Target, a thioesterase domain-containing protein from leotiomyceta: MCGHPRIVHGGLLATLLDEGLARCCFDALPSKVAVTARLEVNYRKPTPAGTFVVLRAETQRVEGRKAWVAGRIETLVDETKGEKPVVLVEANGLFISPKAGFSALLSKFT

Starting binder, a 66-residue minibinder: QLKESLGLGKDSTYHHYILAYIINGKLYALMFIKHYYSPKPMTEKELQNDPDFKKAKKELEKIISQ

Predicted complex (target, then binder):
Amino acid sequence: MCGHPRIVHGGLLATLLDEGLARCCFDALPSKVAVTARLEVNYRKPTPAGTFVVLRAETQRVEGRKAWVAGRIETLVDETKGEKPVVLVEANGLFISPKAGFSALLSKFT
Amino acid sequence: QLKESLGLGKDSTYHHYILAYIINGKLYALMFIKHYYSPKPMTEKELQNDPDFKKAKKELEKIISQ
Repeated sequence: MCGHPRIVHGGLLATLLDEGLARCCFDALPSKVAVTARLEVNYRKPTPAGTFVVLRAETQRVEGRKAWVAGRIETLVDETKGEKPVVLVEANGLFISPKAGFSALLSKFT
Repeated sequence: QLKESLGLGKDSTYHHYILAYIINGKLYALMFIKHYYSPKPMTEKELQNDPDFKKAKKELEKIISQ
């Protein structure tokens, strides 16, 4: 039997980025939930399995029910020692909070 | 407000652990992703007591506090 793949599959990375970027902006949105309207993922370097990595995200802009969020997956380093993380994956997302009545309806199906 | 949550998940190929902190429109998540070849996945208690996890968590907390 072959060994483990050492590289994390891009689909899982996209799923984690989608979830992370969305969660990053929920508190800034009217209904505290959002759906993904757009997600752009740029794979810069392979993400190794079996090691610790960091997903960072930041809400860039909020307008009404929309939030634009930027994020990335990077290596874990000690920045207090002047080490710089290596960017592995970058992402940008647009998230839209449903209208309040629609949010209440959606919560019944989750 | 800083929120800490621990997520555990798996699919047909990967077992992953996520510890996330959210504050003021920023998110930081420590992730450990490994292939699902182990007969027994690591429990939450085993992960929280793992020395490598503890070290990684402290490094993330330094980053957040900058």

The site centered on the target strand from V53 to T59, which paired backbone to backbone with the binder's third strand. Binder strands 2 and 3 also reached a target loop (R6 to H9) and a helical surface (L12 to C24), while binder helix 2 covered target F52, V54 and the loop from L76 to E79. All structures and binding outcomes here were computed, and none came from an experiment. Mutations always refer to the binder.

## Trial 1

L30V, I33L and F53Y came first. Binder L30 and F53 had rested on target F52, and I33 on target V8. All told, the variant was predicted to bind no differently from the start, and it was set aside.

L33 kept target V8 and added V53, but V30 only grazed the target and Y53 had no lasting contact. Binder Y14 also lost its hydrogen bonds, while small contacts appeared elsewhere, so gains and losses may have canceled.

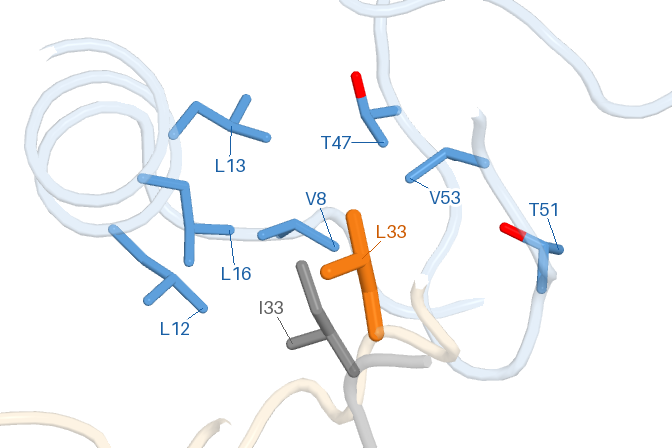
I33L among target V8, L12, L16 and V53, with the old side chain gray, the new one orange and target residues blue. Here and below, any dashes link polar atoms that lie close in one sampled model; some don't hold up in repeat predictions, and the text doesn't count them.

## Trial 2

This trial combined Y14L, G25V and K26V. Binder Y14 had lain against target V8, H9 and L12 and hydrogen-bonded to the backbone of I7 and H9. Binder G25 had paired with target T59, and K26 had touched target E58. Predicted affinity fell far below that of the start.

No reliable pose emerged, so any explanation is tentative. Leucine lacks tyrosine's hydroxyl, and valine may strain a loop built around glycine.

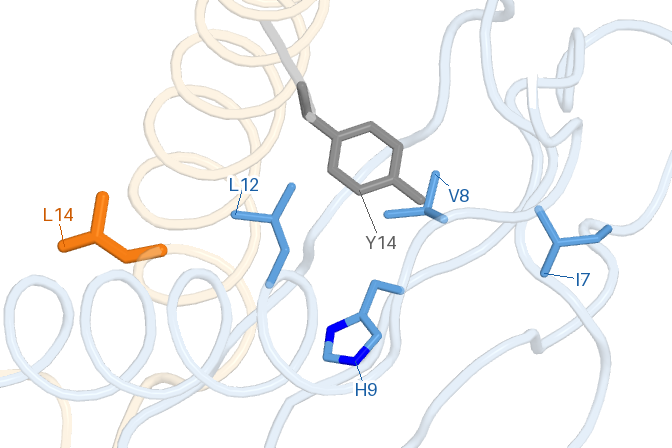
Y14L beside target I7, V8, H9 and L12, with the variant laid onto the earlier design's pose.

## Trial 3

Next came H16Y and E59L. Binder H16 had only brushed target L12 and L16, while E59 lay against target L76 and the similarly charged D78. The mutant was expected to bind more avidly than the start and became the best design so far.

Y16 settled onto both leucines, L59 contacted target L76, V77 and D78, and binder K62 gained a hydrogen bond to target T80. Fuller nonpolar packing and relief of charge repulsion could both have helped.

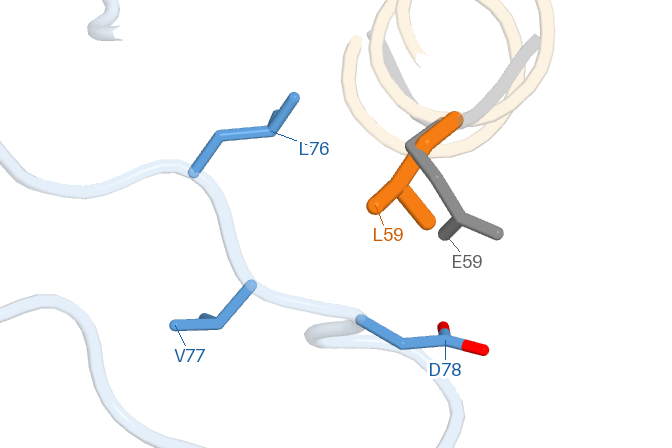
E59L next to target L76, V77 and D78.

## Trial 4

S5K, H35K and L59Y were tried together. Binder S5 had skimmed target R23, H35 now had no stable partner, and L59 covered target L76 to D78. Relative to the best design so far, these made a poorer binder in the prediction.

K35 reached target R6, but K5 put a positive charge near target R23. Y59 lost target V77, and the bond to T80 disappeared. Repulsion and a poorer fit at that loop were both plausible causes.

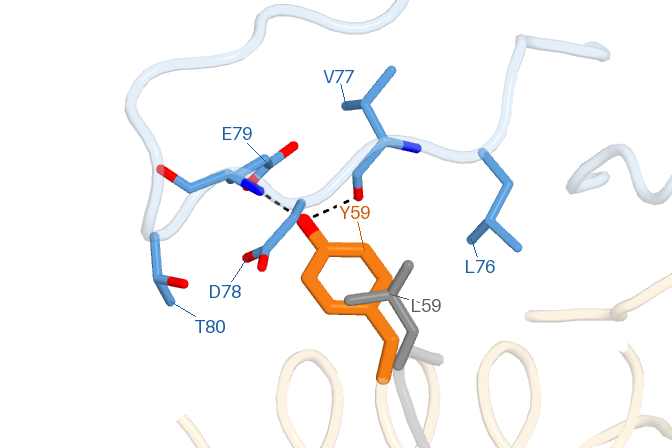
L59Y along the target loop from L76 to T80.

## Trial 5

The mutations were L27I, H35D and Y36K. Binder L27 had packed against target G20 and C24 and paired with A57, while H35 and Y36 had no persistent contacts. Overall, modelled binding was about unchanged, and the mutations were not kept.

I27 preserved those contacts and added packing on target A57, suggesting that either aliphatic shape fitted. D35 touched target P5, and K36 found no partner.

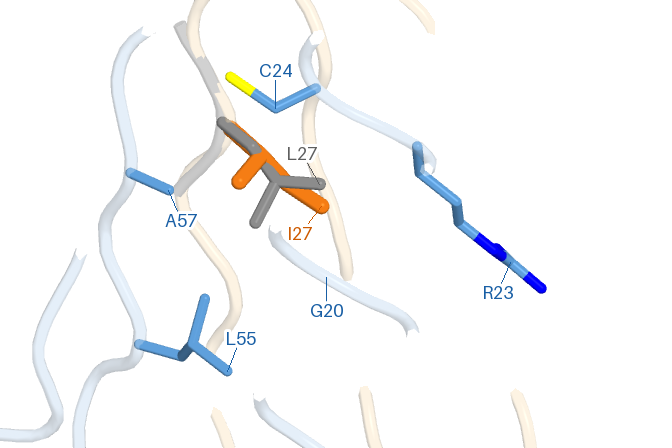
L27I near target G20, R23, C24 and A57.

## Trial 6

This trial made D11N, I33S and K34R. Binder D11 had grazed target L12, I33 had packed on target V8, and K34 had brushed target A49 and G50. Computed affinity stood below that of the best design so far.

S33 kept the backbone bond to target G50 but lost V8, probably leaving a nonpolar patch poorly covered. N11 changed little, R34 had no steady partner, and contacts with target V77 and T80 were lost too.

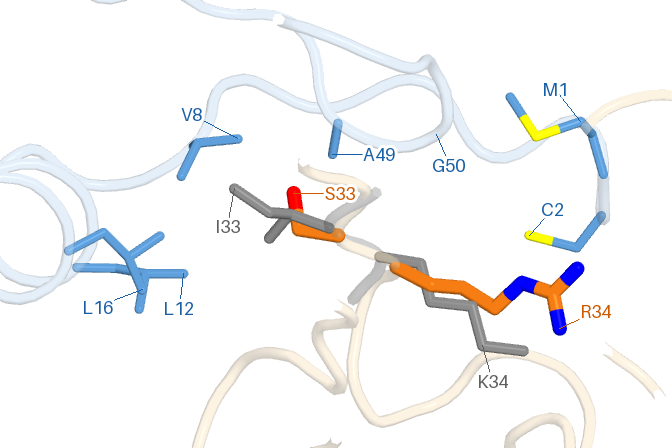
I33S and K34R with target V8, L12, A49 and G50.

## Trial 7

A56F and L59F both lay in helix 2, where A56 had touched target F52 and L59 had covered target L76 to D78. The mutant was expected to bind far less avidly than the best design so far.

Both new rings contacted target F52, but binder F53 lost that residue, L60 lost target V54, and K62 lost its salt bridge to target D78. The added bulk likely displaced the helix.

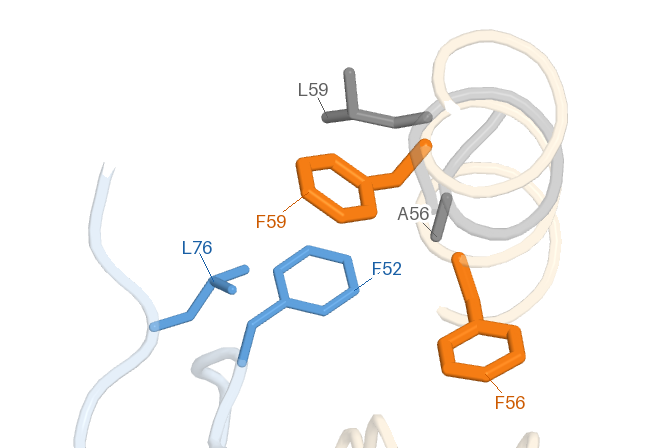
L59F and A56F near target F52 and L76, with the old binder laid onto the new pose.

## Trial 8

D11Q, A29V and F53H followed. Binder D11 had lain at the edge of target L12, A29 had paired with the backbone of target L55, and F53 had rested on target F52. The set made a poorer predicted binder than the best design so far.

Q11 and V29 gained packing on target L12 and L55, respectively. However, H53 hardly reached target F52, and contacts with V77 and T80 vanished. Helix 2 may have sat less snugly, although losing the F52 contact had been tolerated in trial 1.

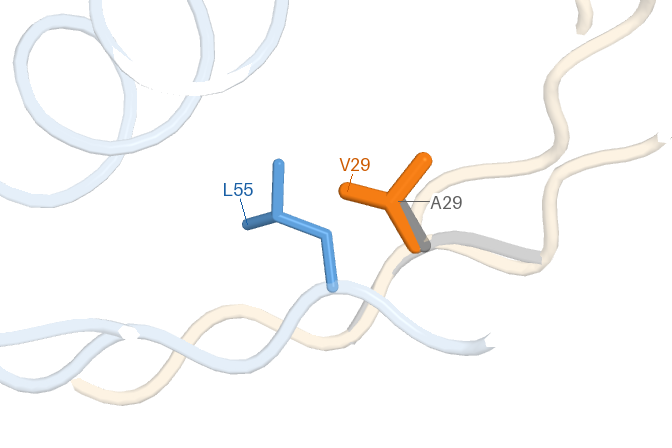
A29V beside target L55.

## Trial 9

This trial paired I33W with L59H. The old side chains had touched target V8 and target L76 to D78, respectively. All told, the variant was predicted to bind much more weakly than the best design so far.

W33 reached target V8, L12, L13, L16, A49 and V53, and H59 hydrogen-bonded to the target V77 backbone. Yet binder Y14 lost its hold on target H9 and L12. Tryptophan may have gained its contacts by crowding out that neighbor.

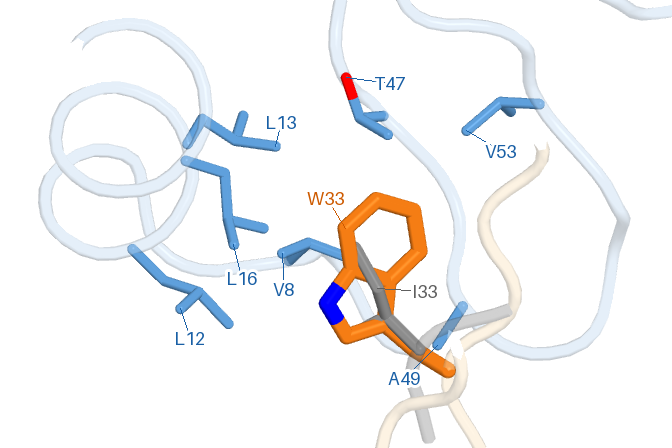
I33W among target V8, L12, L13, L16, A49 and V53.

## Trial 10

S5E and H35D introduced two acids. Binder S5 had been just within reach of target R23, and H35 had lacked a regular partner. Predicted affinity stood level with that of the best design so far, which was retained.

E5 formed a salt bridge with target R23, and D35 contacted target R6. Exposed charges are already well solvated, which may explain the lack of benefit.

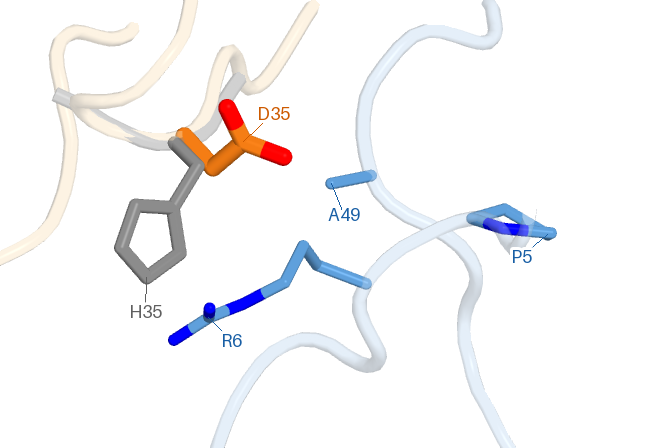
H35D near target P5, R6 and A49.

## Trial 11

Here the mutations were D11N and M31I. Binder D11 had brushed target L12, and M31 had nestled among target L16, V53, L55 and I73. The mutant was expected to bind about as well as the best design so far and was not adopted.

N11 stayed peripheral. The shorter I31 lost target I73, but binder I18 and I33 picked up target L16 and L12, perhaps compensating.

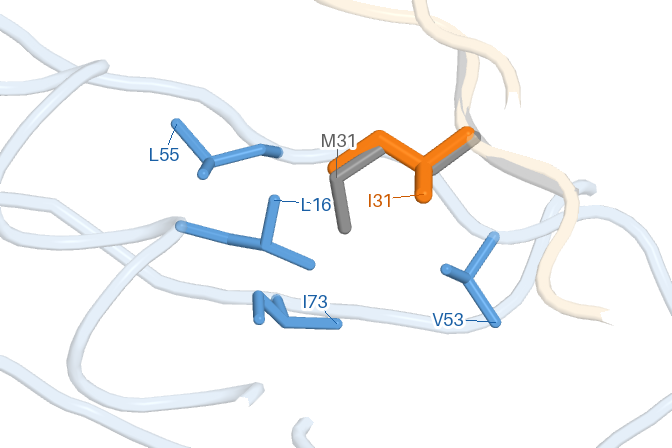
M31I among target L16, V53, L55 and I73.

## Trial 12

F32H, L60Y and I63R came next. Binder F32 had covered target G50 to F52, L60 had touched target V54, and I63 target E79. Relative to the best design so far, they gave a poorer binder in the model.

H32 kept the same partners, but Y60 only skimmed target V54. R63 formed salt bridges with target E74 and E79 while approaching the positive R56. Lost nonpolar packing, including at target V77, may have outweighed the new bridges.

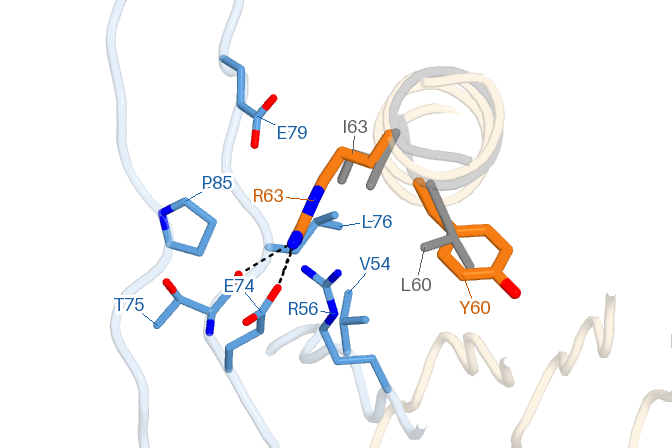
I63R and L60Y near target V54, R56, E74, L76 and E79.

## Trial 13

This trial made L59K and K62R. Binder L59 had packed along target L76 to D78, and K62 had bonded to target D78 and T80. Taken together, the changes left predicted binding about the same, and neither was kept.

K59 still lay on target L76 and D78, while R62 retained only packing on T80. Lysine's flexible hydrocarbon stem may have stood in for leucine, with a charge compatible with target D78.

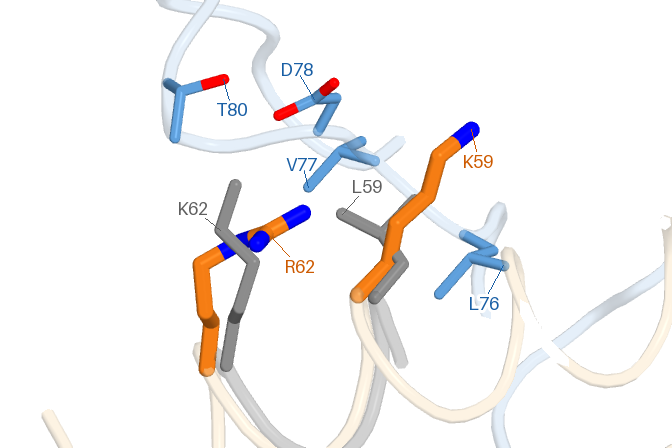
L59K and K62R beside target L76, V77, D78 and T80.

## Trial 14

F32Y was combined with Q66L. Binder F32 had lain over target G50 to F52, and Q66 had hydrogen-bonded to target E79. Computed affinity matched that of the best design so far, which stayed in place.

Y32 kept the same contacts, so there seemed to be room for a hydroxyl. L66 traded the hydrogen bond for packing on target E79 and T80.

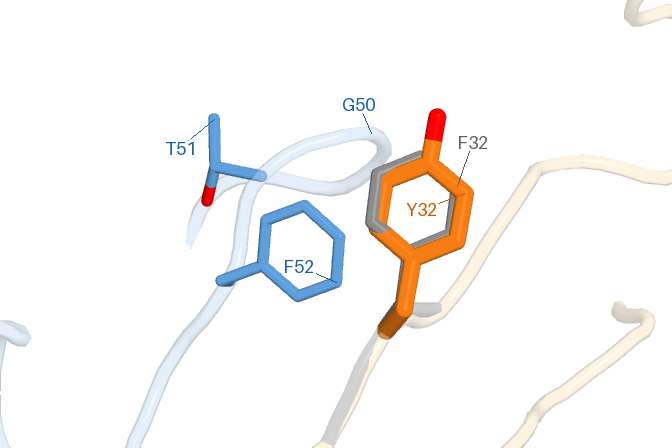
F32Y over target G50, T51 and F52.

## Trial 15

The next pair was S5D and G25H. Binder S5 had grazed target R23, and G25 had paired with the target T59 backbone. The mutant was expected to bind much as the best design so far did and was set aside.

D5 bridged to target R23, again without evident gain. H25 preserved the backbone bond, suggesting that this loop did not strictly need glycine.

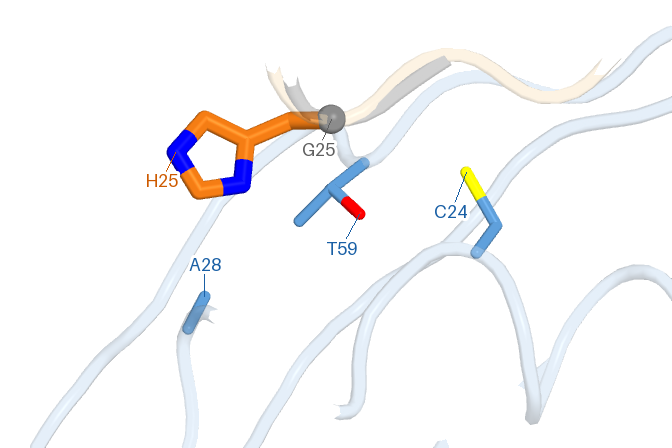
G25H near target C24, A28 and T59.

## Trial 16

S5E, A20T and K34E were made together. Binder S5 had skimmed target R23, A20 had no lasting contact, and K34 had brushed target A49 and G50. The combination made a better predicted binder and became the best design so far.

E5 bridged to target R23, which T20 just touched. E34 formed a salt bridge with target R6 and a hydrogen bond to the G50 backbone. Since acids at position 5 had brought no gain earlier, K34E looked the likeliest contributor, but it was never tested alone.

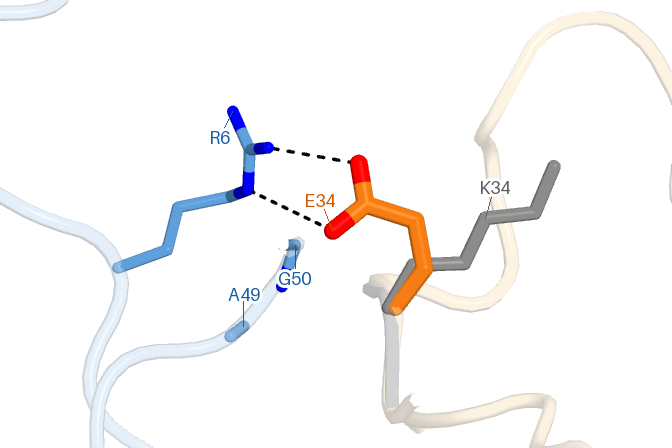
K34E beside target R6, A49 and G50.

## Trial 17

This trial combined Y14L, I33N and Q66N. Binder Y14 had gripped target I7 to H9 and L12, I33 had packed on target V8, and Q66 had bonded to target E79. All told, the variant was predicted to bind far more weakly than the best design so far.

L14 kept only target L12, N33 placed a polar amide against target V8, and N66 shifted to target T80. Binder E34 also lost its bridge to target R6. The grip on the target's R6 to H9 loop had probably loosened.

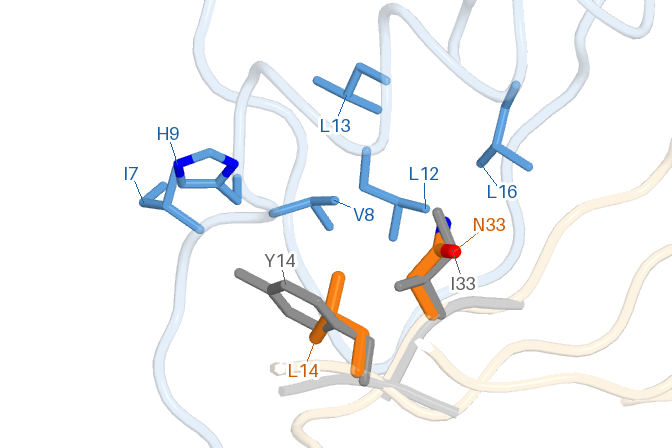
I33N and Y14L among target I7, V8, H9 and L12.

## Trial 18

L30D and L60F replaced leucines that had packed on target F52 and V54, respectively. Modelled affinity dropped far below that of the best design so far.

F60 still touched target V54, but D30 made only glancing contacts. Bonds to target R6, I7 and T59 were lost, at both ends of the interface. A charge in nonpolar surroundings, from a residue poorly suited to strands, may have unsettled the sheet, though the larger F60 could also have contributed.

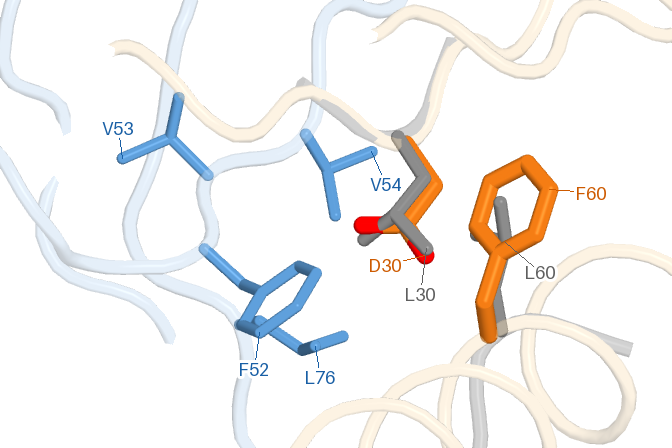
L30D and L60F near target F52, V53, V54 and L76.

## Trial 19

M31I was paired with P41M. Binder M31 had contacted target L16, V53, L55 and I73, while P41 had no steady contact. The mutant was expected to bind on a par with the best design so far, which was retained.

As in trial 11, I31 gave up target I73 while binder I33 gained target L12, a seemingly even trade. M41 found no partner.

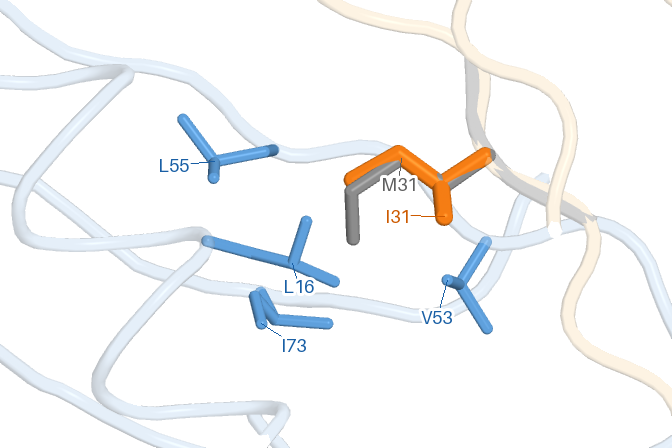
M31I with target L16, V53, L55 and I73.

## What the predictions favored

The best design came from trial 16 and carried S5E, H16Y, A20T, K34E and E59L. It was predicted to bind far better than the start, with a confidently modelled interface.

Final sequence: QLKEELGLGKDSTYHYYILTYIINGKLYALMFIEHYYSPKPMTEKELQNDPDFKKAKKLLEKIISQ

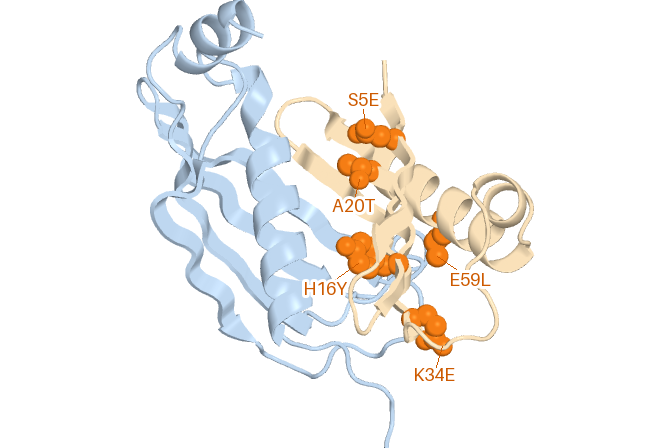
The whole final complex, with the target pale blue, the binder pale orange and side chains that differ from the start as orange spheres.

Because mutations came in groups, preferences at single positions remained inferences. The predictions favored backbone pairing from binder positions 25, 27, 29, 31 and 33, supported by nonpolar side chains: leucine or isoleucine at 27 and 33, methionine or isoleucine at 31, leucine or valine at 30, and phenylalanine or tyrosine at 32. They also favored binder Y14 for its bonds to the target loop, Y16 against target L12, and E34 near target R6. An acid at position 5 paired with target R23 but showed no clear benefit of its own.

On helix 2, the predictions favored a small residue at 56, leucine at 60, and leucine or lysine at 59, without a negative charge beside target D78. The changes to avoid, each seen only in variants with weaker predicted binding, were rings at 56, 59 or 60, polar residues or tryptophan at 33, aspartate at 30, leucine at 14, and lysine facing target R23.